User: The target is NADH-quinone oxidoreductase.

Target sequence: MTRALSGEDVARRINEAHPDTAIHNNDTDVWIRPAAILEVSEFLNSDPDLNFSFLNAVTAVDYVEYFELVYHLVSMQNNTSVVIKSKVLGREELSAPSVISVWQGADLQEREIWDLMGIHFEGHPNMKRVLLWEGFPGHPLRKDFLE

Starting binder: MDVEKLKELIKELKKDVREESKKPNSNKNYVFFEGIVAHLLEKLVAIGIYDLDVLRSLLEAGKKFGEKIGSKKFVKRIEEIEEVVN

The two are predicted to dock like this:
């Protein structure tokens, strides 16, 4: 239903506002440095033309060598969408900035990623497990969980 | 990708997990885990997220878990879903 914006165009807009922040793109997706997730999210939400007012989903993928956060953003005003991605290196003590201050819809979704993948969201006010019980050992969507 | 077939298979997966959860001697932790996989698949499809890497990652995790615990019916359902996604 939404029109997907060009990844190249969005990457250019991000870098105009925050130089050297969008590091790669394809036709539909933009990769950003993980340290810049919050400032990019603030820009994408607040820019009057881009106006990405709705976080449709945030998900994570375990690629073994790194984890990848995937943000599916929607502008309700423009009926547009974009996919923002960020690689989180390593497998231990993983963290990324929370975007809960930009989109309240991130609250439970970031907790789900912490619960299932073990990426901690810095600045989230209640970073606790949401699906699994408190004492559950580990993060079951990791590829090495049962190893 | 045949989205209607995908939705049908996810519904069957949820039904299988629900039926297993009602068995008196089932391992409740294992069934709960299978339920998390089914729930997440349904959620992604319901909100229109068809990112193949996300779907494949979830399916792979579910299949590895099902194989480790010997849940053949769950693994078979995951494999049917993989055929639609791949």
């Amino acid at each position: 239903m939404t029109r997907a914006l060009s990844g190249e165009d969005v990457a250019r807009r991000i870098n105009e506002a925050h130089p050297d922040t969008a590091i790669h793109n394809n036709d539909t997706d933009v990769w950003i440095r993980p340290a810049a997730i919050l400032e990019v999210s603030e820009f994408l939400n607040s820019d009057p033309d881009l106006n990405f007012s709705f976080l449709n989903a945030v998900t994570a993928v375990d690629y073994v060598e790194y984890f990848e956060l995937v943000y599916h953003l929607v502008s309700m005003q423009n009926n547009t969408s974009v996919v923002i991605k960020s690689k989180v290196l390593g497998r231990e003590e993983l963290s990324a900035p929370s975007v809960i201050s930009v989109w309240q819809g991130a609250d439970l979704q970031e907790r789900e990623i912490w619960d299932l993948m073990g990426i901690h969201f810095e600045g989230h006010p209640n970073m606790k497990r949401v699906l699994l019980w408190e004492g559950f050992p580990g993060h079951p969507l990791r590829k090495d969980f049962l190893e | 990708m045949d989205v209607e077939k995908l939705k049908e298979l996810i519904k069957e997966l949820k039904k299988d997990v629900r039926e297993e959860s009602k068995k008196p001697n089932s391992n409740k932790n294992y069934v709960f885990f299978e339920g998390i996989v089914a729930h997440l698949l349904e959620k992604l499809v319901a909100i229109g997220i068809y990112d193949l890497d996300v779907l494949r990652s979830l399916l792979e995790a579910g299949k590895k878990f099902g194989e480790k615990i010997g849940s053949k019916k769950f693994v078979k359902r995951i494999e049917e879903i993989e055929e639609v996604v791949n």

All structures and binding effects discussed here are computed, not measured.

Where does the design with K14F, K43L and E60K stand against the starting baseline in predicted binding?

Expert: Far behind, with no reliable pose. In the baseline, the binder's K43 (helix 2) and E60 (helix 3) form salt bridges with the target's E112 and K143, while K14 (helix 1) makes no lasting contact. Leucine removes one charge pair and lysine turns the other repulsive, which may explain the drop.

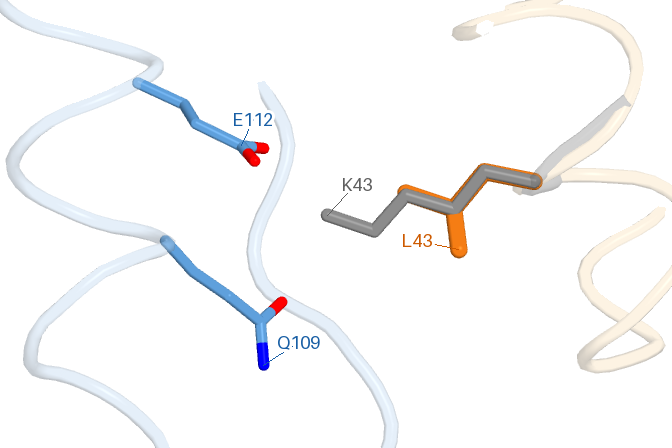
K43L overlaid on the earlier pose near Q109 and E112, with the old side chain gray, the new one orange and target residues blue. The close-ups each come from a single predicted structure, whose polar contacts are dashed; only those that persist from model to model count as bonds in the text.

User: Should I49F with A61R be considered a predicted downgrade?

Expert: Yes, a downgrade, and its placement is uncertain. The binder's loop residue I49 originally rests on the target's A57 and H72, and A61 in helix 3 on the target's L141. Both edits add bulk, but this design cannot separate their effects.

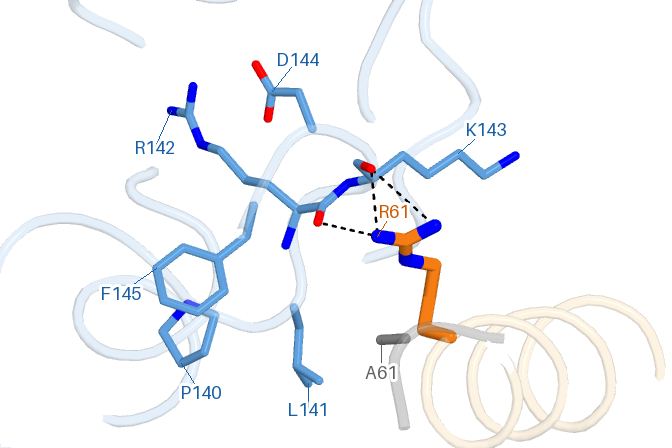
A61R beside the target stretch from P140 to F145.

User: Do E60R and K68R make a better binder in the predictions?

Expert: No, a worse one, with no dependable pose. Arginine at 60 replaces the acidic partner of the target's K143 with a like charge. K68R keeps the charge of a helix 3 residue that lies against the target's L146, so the reversal at 60 seems the likelier cause.

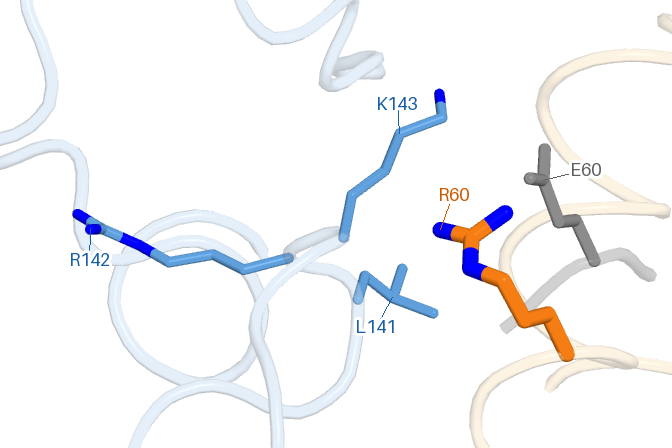
E60R near the target's L141, R142 and K143.

User: Any predicted binding penalty from K15E, F33A and A61K?

Expert: Yes, a penalty, and the binding geometry is unresolved. The binder's K15 in helix 1 has no stable contact to lose. Alanine at 33 removes a helix 2 ring that covers the target's P140, and lysine at 61 brings a long, charged chain toward the target's L141. Either could hurt.

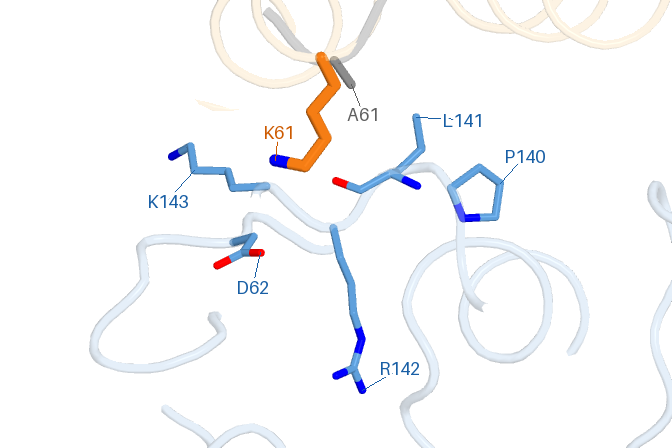
A61K overlaid on the earlier pose, near the target's D62 and P140 to K143.

User: Statement: N29I, I36F and F65M would impair predicted recognition of the target. True?

Expert: True, and no trustworthy pose emerges. In the baseline, the binder's N29 meets the target's W133, I36 nestles among L116, L131 and L132, and F65 touches L146. The new side chains are all hydrophobic, so shape may matter as much as greasiness here.

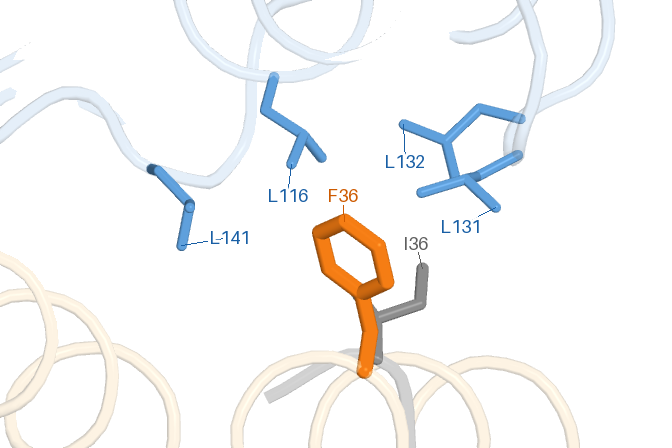
I36F among the target's L116, L131, L132 and L141.

User: Where do F33Y, L40F and I47V leave predicted binding?

Expert: Behind the baseline, without a clear pose. All three sit in helix 2, where F33 covers the target's P140, L40 grazes E112, L116 and L141, and I47 brushes N56 and A57. The edits add a hydroxyl, add a ring and trim a methyl group, respectively; the contacts single out no culprit.

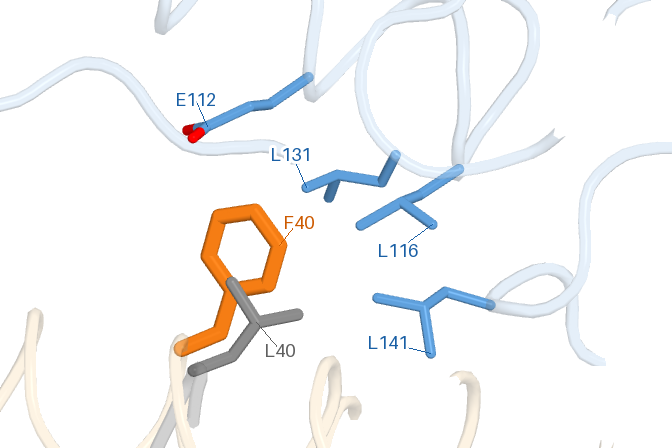
L40F near the target's E112, L116, L131 and L141.

User: Is K43L with D51F a predicted downgrade?

Expert: Yes, a large one, with no credible placement. The binder's loop residue D51 only skims the target's V70, H72 and K85, whereas K43 pairs with E112. Both designs carrying K43L fall far behind, suggesting that this salt bridge matters, though neither isolates it.

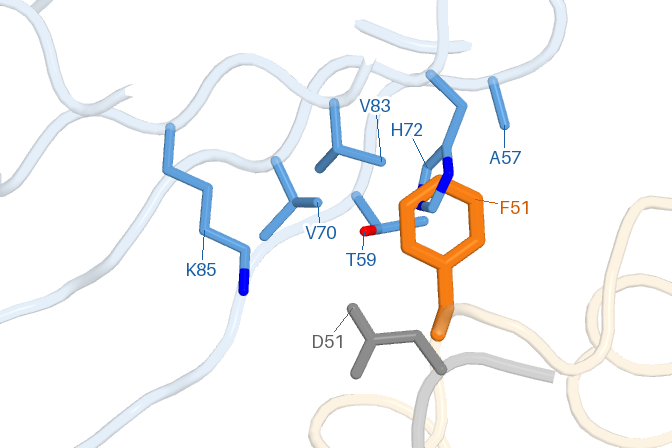
D51F overlaid on the earlier pose, near the target's V70, H72, V83 and K85.

User: Are F32M, A61V and K64Q expected to make a better binder?

Expert: No, a worse one, whose pose is uncertain. The binder's F32 in helix 2 lies on the target's L131 and L132, and A61 on L141. K64 in helix 3 hydrogen-bonds to the target's K143 backbone and pairs with E147. Losing a ring, crowding a small site and removing a charge could each contribute.

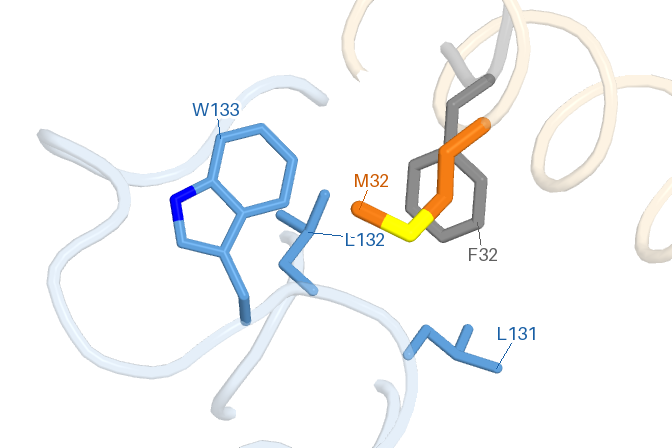
F32M beside the target's L131, L132 and W133.

User: Any predicted penalty from N29F, L40Q and I49F?

Expert: None; it's a large bonus, and this becomes the baseline. Binder position 29 moves from the target's W133 to F136 and F145, ring against rings. Q40 settles on L116, which leucine only grazed. Position 49 trades A57 for V70 and V83 while keeping H72.

Better filling of these hydrophobic patches plausibly outweighs two drawbacks: the binder's I36 loses the target's L131 and L132, and its D51 approaches the like-charged target D29. No edit can take the credit alone.

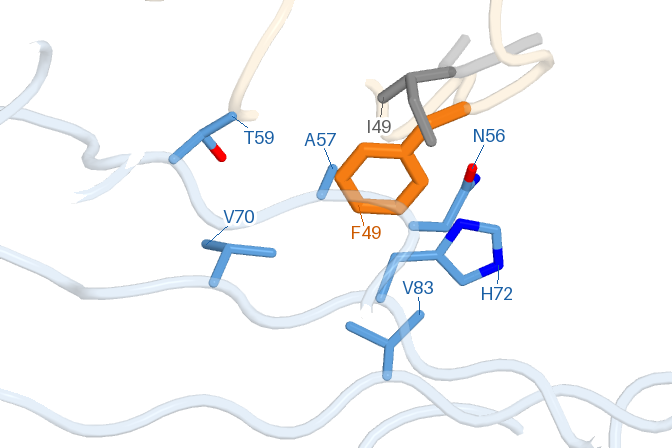
I49F among the target's A57, V70, H72 and V83.

User: Statement: L44H and E60Q would impair predicted recognition. True?

Expert: True, severely. Binder position 44 in helix 2 swaps a faint contact with the target's T59 for one with H72. Q60 still touches the target's K143, but a hydrogen bond replaces the salt bridge. The binder's F49 and S57 also lose the target's V70 and V61. Weaker charge pairing and looser packing may both count.

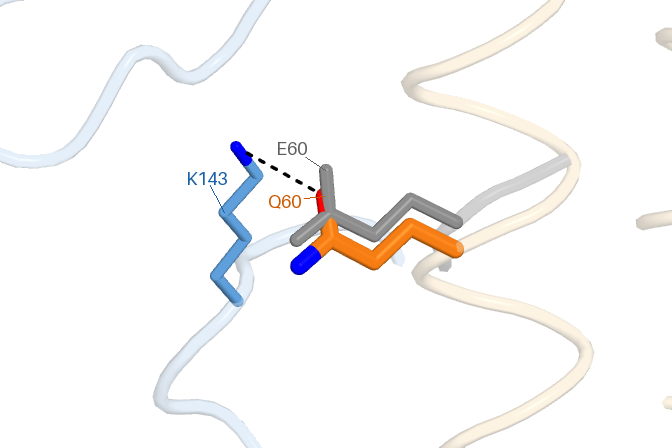
E60Q beside the target's K143.

User: Where does L44R alone stand in predicted binding?

Expert: Behind the baseline. Arginine makes fuller contact with the target's T59 than leucine does, but the binder's I47 loses its backbone hydrogen bond to the target's N56. With histidine also in a losing design, larger polar side chains at 44 may disturb how neighboring residues sit.

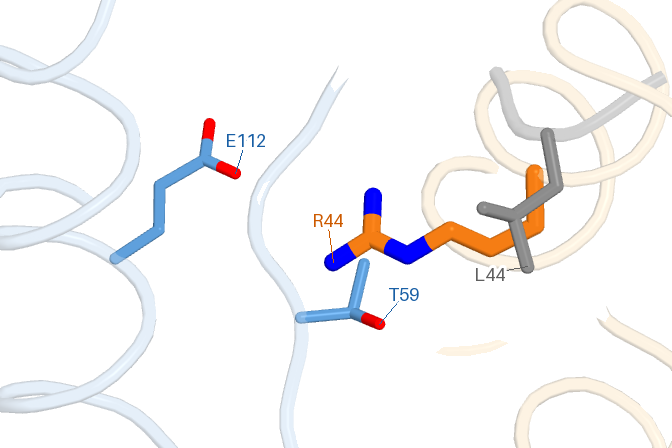
L44R near the target's T59 and E112.

User: Should F29S with F65G count as a predicted downgrade?

Expert: Yes, a large one. The binder's F29 rests on the target's F136 and F145, and F65 on F145 and L146. Serine barely reaches W133 and glycine barely reaches L146, although the binder's I36 regains L132. Stripping both side chains probably uncovers this hydrophobic patch, and glycine may also weaken helix 3.

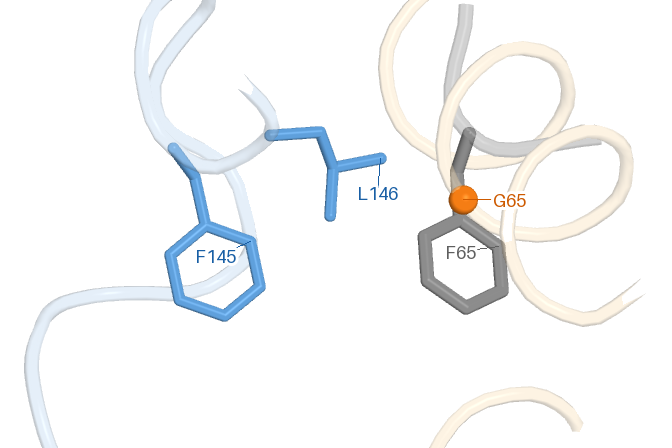
F65G near the target's F145 and L146.

User: Do I36A, F49L and E60D make a better binder in the predictions?

Expert: No, a much worse one, with no reliable pose. Each edit shrinks a contacting side chain: I36 touches the target's L116, F49 spans V70, H72 and V83, and E60 pairs with K143. Aspartate keeps the charge but has less reach, so all three may fall short of their partners.

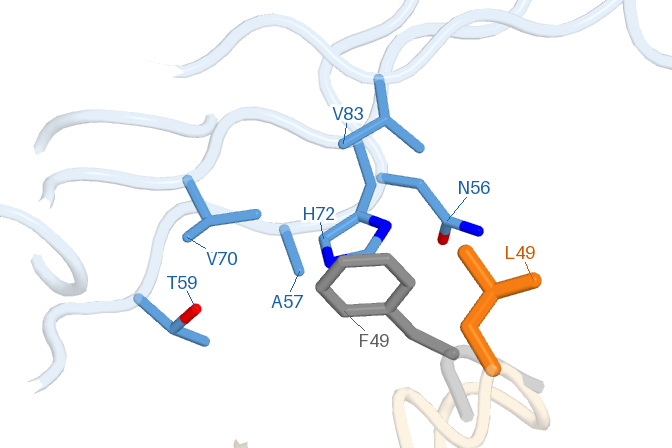
F49L near the target's A57, V70, H72 and V83.

User: Any predicted penalty from A61R by itself?

Expert: Yes, a penalty. Arginine keeps alanine's contact with the target's L141 and adds hydrogen bonds to the backbone of P140, R142 and F145. However, the binder's E60 no longer nestles against the target's K143. Since lysine and valine also appear in losing designs, this site seems to prefer a small residue over extra contacts.

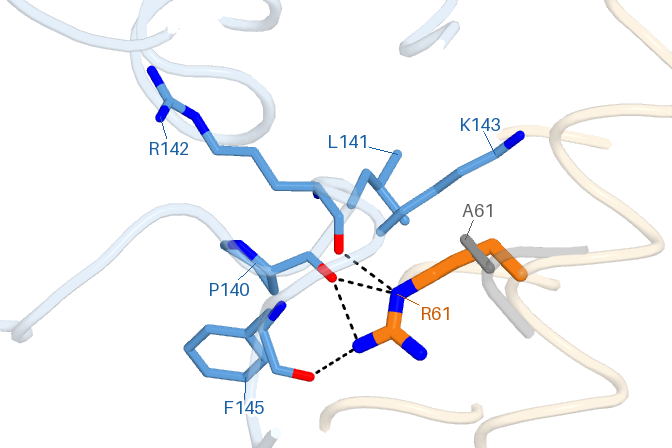
A61R beside the target's P140, L141, R142, K143 and F145.

User: Statement: F33L and F65L would impair predicted recognition. True?

Expert: Not true; recognition is predicted to improve, and this becomes the baseline. The binder's F33 lies on the target's P140 and L141, whereas L33 only brushes L132, P140 and F145. Likewise, L65 touches F145 and L146 more lightly than F65. The binder's I36 regains the target's L131. Leucines may ease crowding while staying hydrophobic, but the contacts do not clearly explain the gain.

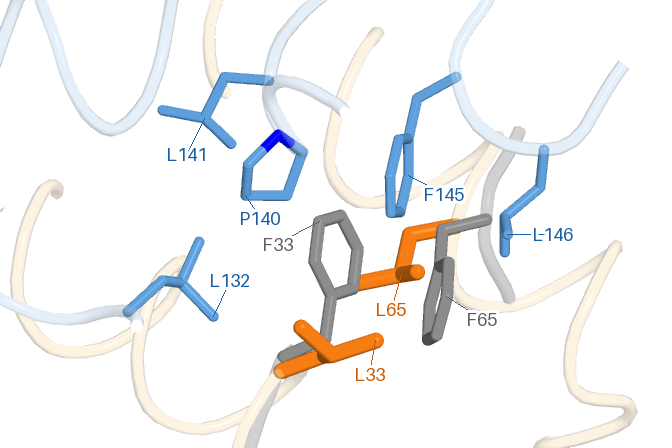
F33L and F65L near the target's L132, P140, L141, F145 and L146.

User: Where do F49Y and D53S stand in predicted binding?

Expert: Behind the baseline. Tyrosine keeps the target's V70 and H72 but loses A57. In helix 3, the binder's D53 pairs with the target's K85, whereas serine merely grazes Y63. The binder's V54 also loses the target's T59 and V70, and I36 loses L131. New contacts from the binder's Q40 and S57 apparently cannot offset the lost charge pair and packing.

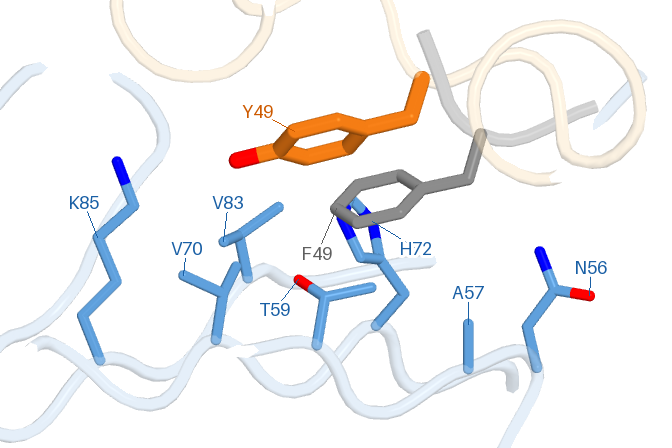
F49Y near the target's A57, V70, H72 and K85.

User: Is F49R with K68W a predicted downgrade?

Expert: Yes, a large one. R49 forms a salt bridge with the target's D29 and touches V83, but abandons A57, V70 and H72. The binder's V54 and S57 lose packing too, while W68 meets the target's L146 just as lysine does. The new charge pair seems a poor exchange for a well-seated ring, though tryptophan may share the blame.

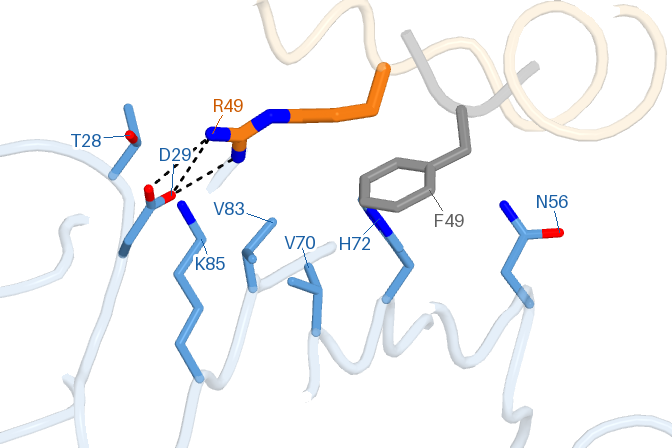
F49R near the target's D29, V70, H72 and V83.

User: Does S71N make a better binder in the predictions?

Expert: Yes, it does, and it becomes the baseline. Neither serine nor asparagine at this binder loop position makes a lasting target contact. Elsewhere, the binder's Y30 gains the target's L146, and L33 sits more firmly on F136 and F145. The effect is presumably indirect, perhaps through the loop's shape.

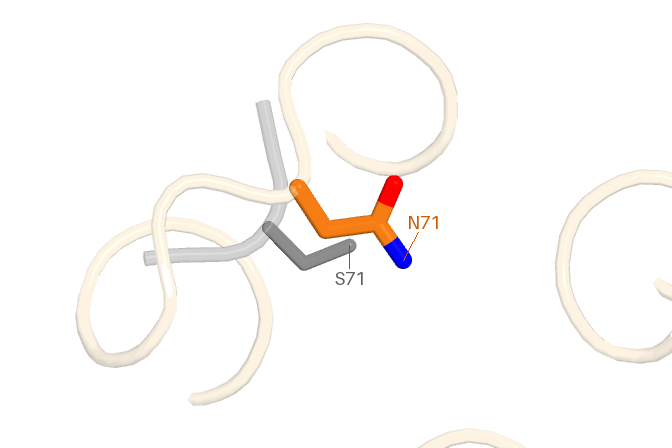
S71N, with no target residue close enough to be drawn.

User: Which design is best overall, and what does this target want from a binder?

Expert: The best carries N29F, F33L, L40Q, I49F, F65L and S71N. It is predicted to bind far better than the start, with a confidently modelled interface.

Final binder: MDVEKLKELIKELKKDVREESKKPNSNKFYVFLEGIVAHQLEKLVAIGFYDLDVLRSLLEAGKKLGEKIGNKKFVKRIEEIEEVVN

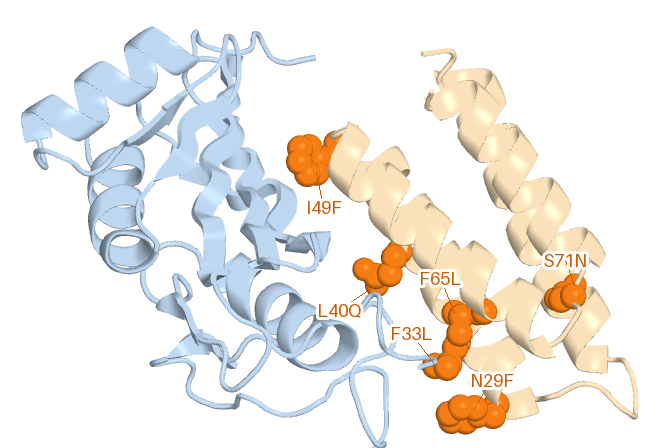
The final complex, with the target pale blue, the binder pale orange and side chains that differ from the start as orange spheres.

The predictions favor hydrophobic coverage of two target regions. On the loops, binder F29 meets the target's W133 and F136, F32 meets L132, L33 meets F136, P140 and F145, and I36 meets L116, L131 and L132. Binder L58 and a small A61 cover the target's L141, while Y30 and K68 touch L146. On the strands, binder F49 covers the target's A57, V70 and H72, and V54 covers T59, V61 and V70. Leucine at binder positions 33 and 65, glutamine at 40 and asparagine at 71 complete the favored set.

Around these patches, the predictions favor keeping the polar partners: binder K43 with the target's E112, E60 with K143, D51 with K85, D53 with Y63, K64 with the K143 backbone, and the I47 backbone with N56.

They disfavor arginine at binder positions 44 and 61, each tested alone. With less certainty, because the edits come in groups, they disfavor removing the charge at 43, altering E60, putting tiny residues at 29, 33, 36 or 65, and replacing F49 with leucine, tyrosine or arginine. An added hydrogen bond or salt bridge does not appear to pay when it costs the packing around it.